# Mutating a minibinder against a very-long-chain 3-oxoacyl-CoA synthase

The target is very-long-chain 3-oxoacyl-CoA synthase from an unclassified Pseudogymnoascus.

Target sequence: MIQRLTAAIAATSPMVLMLSQSAFFITLWLSLRRHVSIHGPIPGARTLTTINSWFYALVSLGLFLITISPSHDLLARRLYHASKFYEYVDILNVLASGGEIDLHFGVHHLTTMYLTYARVLHHSEGWRIFAALNTAHHVLMYAFFGGATWVRPALPWTGAVQLLVGIATDFWVGKGKIGRGEEVWPNFVGGGILMTYFVLFLRDLELRRRERQEKKKRPEYLKRCRGALISHRKSVADYERRR

Starting binder: SPTERELKAMIAEVKRQVAAIRRILERWFKEGTGTSDEIQATINRLEAKYIELNALEDQLDEMDAQR

Modelled complex:
Amino acid sequence: MIQRLTAAIAATSPMVLMLSQSAFFITLWLSLRRHVSIHGPIPGARTLTTINSWFYALVSLGLFLITISPSHDLLARRLYHASKFYEYVDILNVLASGGEIDLHFGVHHLTTMYLTYARVLHHSEGWRIFAALNTAHHVLMYAFFGGATWVRPALPWTGAVQLLVGIATDFWVGKGKIGRGEEVWPNFVGGGILMTYFVLFLRDLELRRRERQEKKKRPEYLKRCRGALISHRKSVADYERRR
Amino acid sequence: SPTERELKAMIAEVKRQVAAIRRILERWFKEGTGTSDEIQATINRLEAKYIELNALEDQLDEMDAQR
Repeated sequence: MIQRLTAAIAATSPMVLMLSQSAFFITLWLSLRRHVSIHGPIPGARTLTTINSWFYALVSLGLFLITISPSHDLLARRLYHASKFYEYVDILNVLASGGEIDLHFGVHHLTTMYLTYARVLHHSEGWRIFAALNTAHHVLMYAFFGGATWVRPALPWTGAVQLLVGIATDFWVGKGKIGRGEEVWPNFVGGGILMTYFVLFLRDLELRRRERQEKKKRPEYLKRCRGALISHRKSVADYERRR
Repeated sequence: SPTERELKAMIAEVKRQVAAIRRILERWFKEGTGTSDEIQATINRLEAKYIELNALEDQLDEMDAQR
């Protein structure tokens, strides 16, 4: 049985394997979400999230160092690609803790291994600059998730810079490929996915801005209502005086 | 203690209640109707709902910081 399963996996198209793993993870996601909705958060999930966040901050530092090193290119590409599957643990930890998965977080974690398949594992021209910025951003981000809250002001900037540089890299590499008559579809896939992440990032910023503005307006609105009441009382008193 | 989903649902409900209270006040001021006592009581109700809403939103922010 195990030997036949191994042979079947080896004979299966890589894209069929990628779609199959996505379907498996979505099933696991929905099952865990249902379990938590019925039985409540899994005990110890917050502690595991903290431990995993610091662990993956250290892993991300290691990935950063191997992505900026000129040595062992294929190993570096394989490890970086593999790390995107490990990041599924982020989704599972949020669900186990009773949290919700927002649109950006869910889309990113479901699609990022497709990005690295197309632009890191295969068609890898220019892969290192985005990977280095992404892993550096992850060091800060997972340190923040682990409790280093003082890094929070940097995260929108490091997040935006990595995405913009990645999009620019795909345009630059794609332009060079057109000049050489090479296939450009991986650069459209990579650029498209990164542009989607950037649009979702801007959506998140706008939603947070609207919430802050709405909250700021609450005391002003109460003040206006109290002023209108004073004017109402004055008008009633004036009317009664003239009767 | 509520889950994040439950907390977001509570916030959405309080926001609907705030919107309803604001519509009542705006109608009364536009039409010049409502007694001074009714208007004052409704303003006090709105303030209490904003306090509740701020507290729920602070609780949600605390959850995000711990995650």

All structures and binding outcomes here are computed predictions, and none comes from an experiment.

## 1. R67K

Mutating the binder's last residue with R67K leaves computed binding about the same as in the starting design, our first reference. Lysine rests against target V94 as arginine does, and binder Q66 gains a hydrogen bond to target R46. Either long, basic side chain seems to serve here. The reference stays in place unless a mutation improves on it.

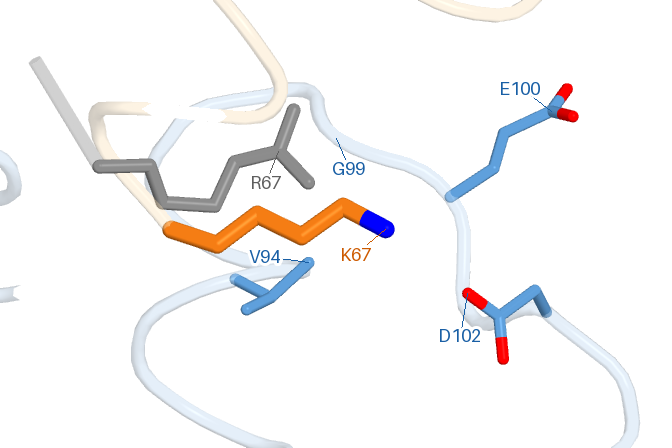
R67K near target V94, G99, E100 and D102, with the old side chain in gray, the new one in orange and target residues in blue. Throughout, dashed lines are the polar contacts of just the one model drawn; a bond that most other predictions lack is treated as absent in the text.

## 2. D61E

D61E, in the binder's second helix, scores about level with the reference. Neither acid makes a lasting contact with the target, so the extra methylene has little to act on.

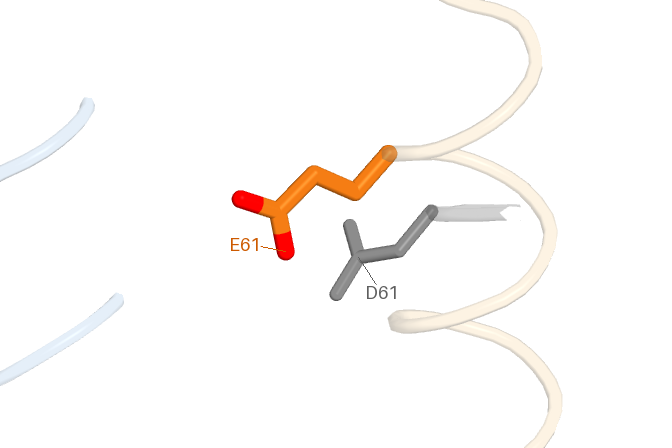
D61E, with no target residue near enough to be drawn.

## 3. E26D

Predicted affinity is essentially unchanged by E26D, in the first helix. The shorter acid keeps the hydrogen bond to target Y221 and also lies against that residue, while the backbone of binder R22 gains a hydrogen bond to it. The tyrosine appears to accept either length of carboxylate partner.

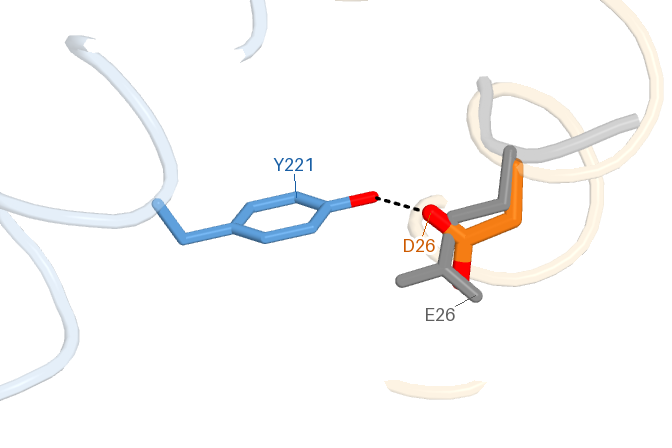
E26D beside target Y221.

## 4. R22K

With R22K, one turn earlier in the same helix, computed binding holds steady. Both residues lean on target Y221, which suggests that the contact does not need arginine's guanidinium group.

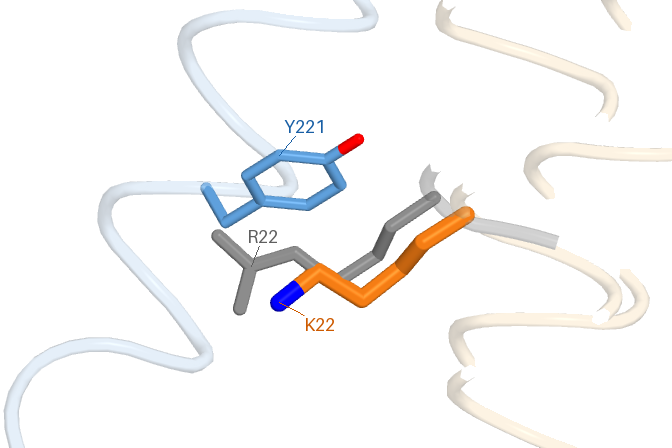
R22K beside target Y221.

## 5. E4Y

E4Y, near the start of the first helix, scores about the same as the reference. Glutamate touches G99 in a target loop and hydrogen-bonds to the backbone of target E100, but also brings its negative charge close to that acid. Tyrosine gives up the hydrogen bond, removes the like-charge pairing and lies against both G99 and E100. These gains and losses may cancel.

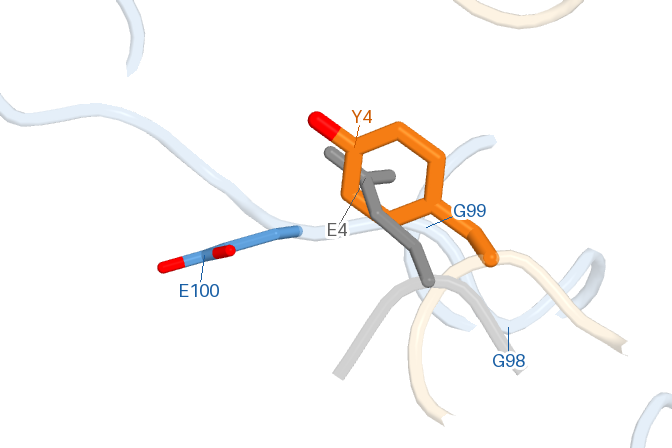
E4Y at the target loop of G98, G99 and E100.

## 6. I39Y

I39Y, early in the second helix, makes no real difference to predicted affinity. Isoleucine contacts target L229 and H232, whereas tyrosine keeps only L229, and the backbone of binder G34 loses its hydrogen bond to H232. In exchange, binder W28 meets H232, binder S36 hydrogen-bonds to target R233, and binder E26 settles against target Y221. The bulkier ring seems to redistribute contacts without net benefit.

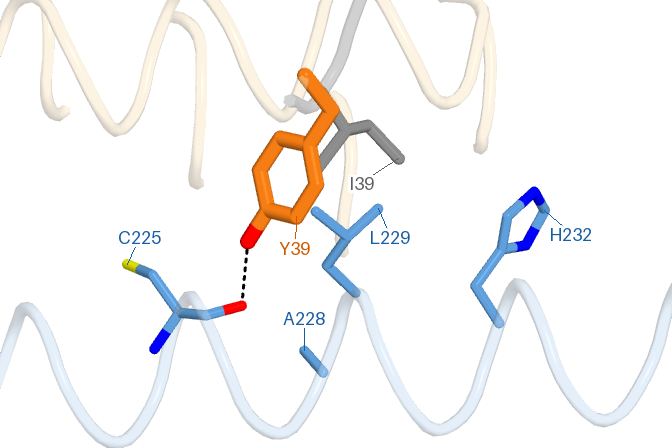
I39Y among target C225, A228, L229 and H232.

## 7. D58E

Computed binding barely moves with D58E, in the second helix. Aspartate forms a salt bridge with target K215, while glutamate finds no stable partner. Binder E57 now touches K215, so either that compensates or the bridge contributes little.

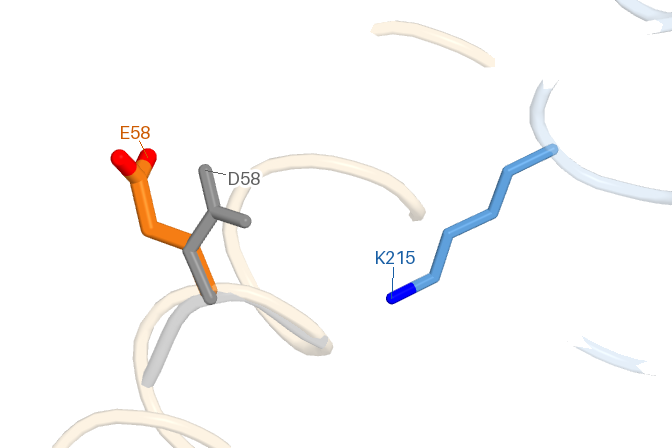
D58E near target K215.

## 8. D64R

D64R, late in the second helix, scores above the reference and replaces it. Neither residue holds a steady contact with the target in this comparison, so direct interactions do not explain the gain. The changes lie elsewhere: binder D61 forms a salt bridge with target K215, binder E57 touches K215 and no longer sits near the like charge of target E214, and binder E26 rests on target Y221. Replacing aspartate, a poor helix former, may help this end of the helix settle.

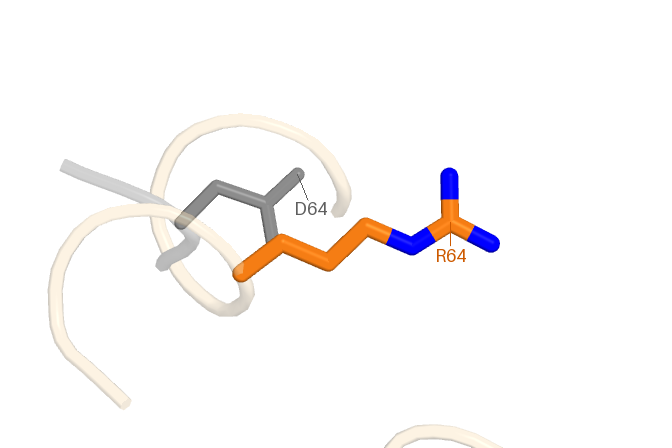
D64R, with no target residue within drawing range.

## 9. A65N

Computed binding goes up when A65N is added at the next position. Alanine only grazes target F144 and R152, while the larger asparagine sits against F144. At the other end of the chain, binder T3 gains contact with target P41. The longer reach plausibly helps, and an amide suits a site with both an aromatic ring and a polar neighbour. The reference is now D64R/A65N.

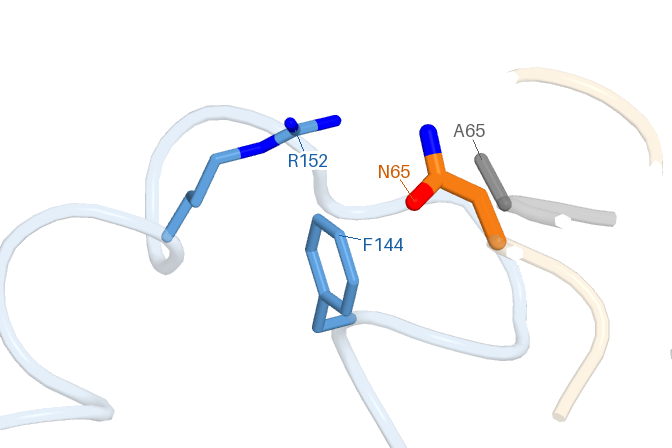
A65N beside target F144 and R152.

## 10. E4L

Predicted affinity is much lower with E4L, and the mutation is dropped. In the current reference, E4 lies against target G99 and E100, hydrogen-bonds to the E100 backbone, and makes a backbone-to-backbone hydrogen bond with target G98. Leucine retains only the contact with E100, and binder T3 loses its hold on target P41 and G98.

Tyrosine also lacked the hydrogen bond to E100 and was tolerated, though on an earlier reference, so that bond alone is an unlikely explanation. Tyrosine did keep contact with G99. The likelier problem is that branched, nonpolar leucine fits the exposed loop backbone poorly and unseats the binder's N-terminus.

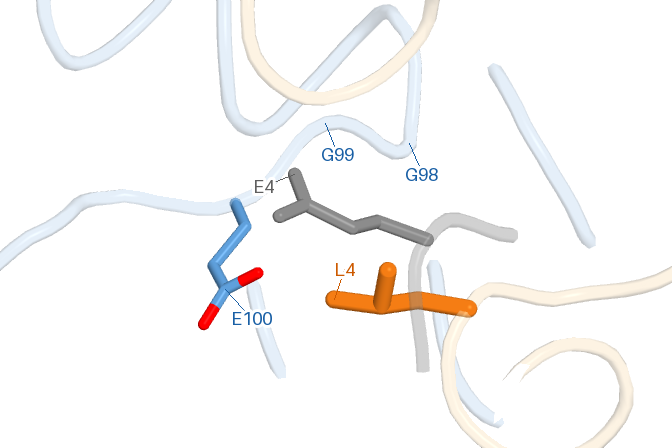
E4L at the target loop of G98, G99 and E100.

## 11. E57W

E57W, in the second helix, scores far below the reference and is not kept. Glutamate forms a salt bridge with target R218, whereas tryptophan lies against target E211 instead. Binder E26 also stops resting on target Y221, although binder Q66 gains a hydrogen bond to target R46. A bulky, neutral ring is probably a poor substitute for an acid on this highly charged stretch of target helix.

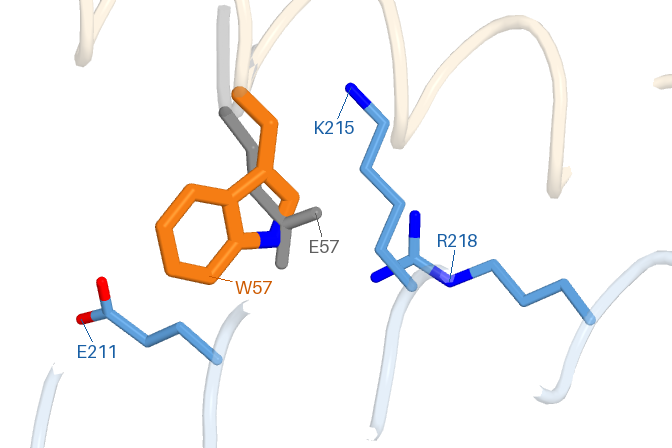
E57W among target E211, K215 and R218.

## 12. M63Y

With M63Y, late in the second helix, predicted affinity is higher. Methionine only brushes target R46, G98 and G99, while tyrosine lies against both glycines. Glycine leaves the backbone exposed, which may offer a good surface for a flat ring. Binder E62 also gains a salt bridge with target R46, and binder R22 no longer sits near the like charge of target R224. The reference becomes M63Y/D64R/A65N.

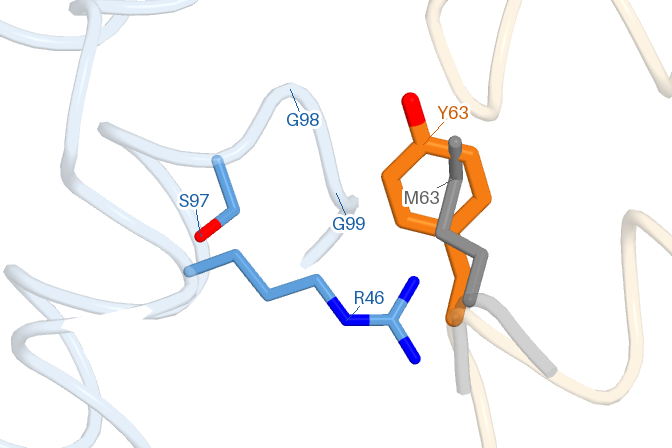
M63Y near target R46, S97, G98 and G99.

## 13. R22I

R22I scores on a par with the reference. Isoleucine meets target Y221 just as arginine and lysine do, suggesting that this position supplies a hydrocarbon surface and needs no charge. New contacts of binder S36 with target R233, and of binder R64 with target R208, bring no clear benefit.

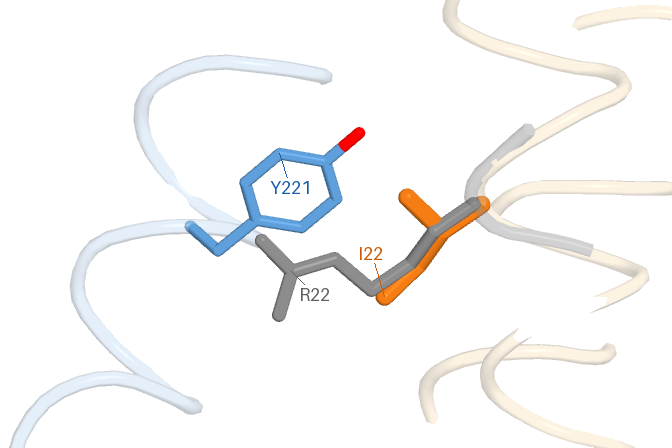
R22I beside target Y221.

## 14. R64E

Reversing a charge with R64E leaves computed binding roughly where it was. In the current reference R64 forms a salt bridge with target E211, and glutamate turns this into a like-charge pairing. The contacts would suggest a penalty, yet none shows. The earlier gain from D64R may therefore owe more to removing aspartate than to adding positive charge, since arginine and glutamate both suit helices better.

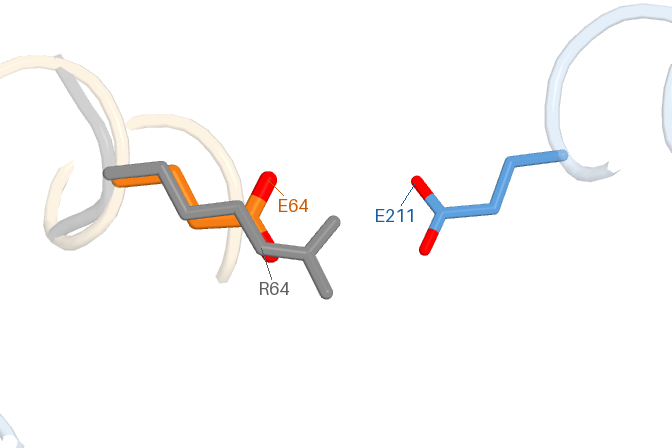
R64E near target E211.

## 15. I43V

Predicted affinity stays about the same with I43V, in the second helix. Valine, shorter by one carbon, keeps contact with target C225 and R226 but no longer reaches L229, and binder R22 again lies near target R224. The patch seems to tolerate a slightly smaller hydrophobic residue. The reference is unchanged.

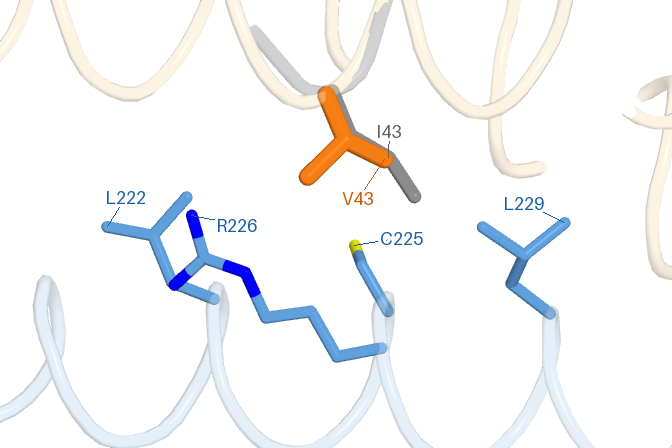
I43V among target L222, C225, R226 and L229.

## The resulting design

The best design is M63Y/D64R/A65N, which has a confidently modelled interface and far higher predicted affinity than the starting binder.

Final sequence: SPTERELKAMIAEVKRQVAAIRRILERWFKEGTGTSDEIQATINRLEAKYIELNALEDQLDEYRNQR

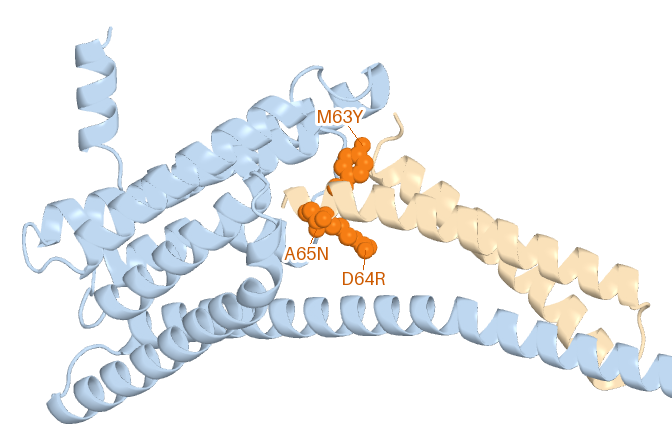
The final complex, with the target in pale blue, the binder in pale orange and the side chains that differ from the start as orange spheres.

## What the predictions favor

Along the target helix from Y221 to H232, the models place mostly hydrophobic binder residues: F29, I39, I43, L46 and Y50. The last two and F29 were never mutated, so their importance is inferred from contacts alone. Position 39 tolerates tyrosine and position 43 valine. Beside target Y221, position 22 can be basic or aliphatic, and position 26 can be either acid.

At target R218, the predictions favor the acid E57 and strongly disfavor tryptophan in its place. The salt bridges from binder D58 and R64 appear more dispensable.

The gains all come from the end of the second helix. The predictions favor tyrosine at 63 against target G98 and G99, arginine or glutamate over aspartate at 64, and asparagine at 65, which in the final model touches target F144 and hydrogen-bonds to target R152.

At the target loop from G98 to E100, binder R5 and K8 pair with E100. The predictions favor keeping binder position 4 seated against this loop, as glutamate is and as tyrosine was on the starting design, and avoiding leucine there.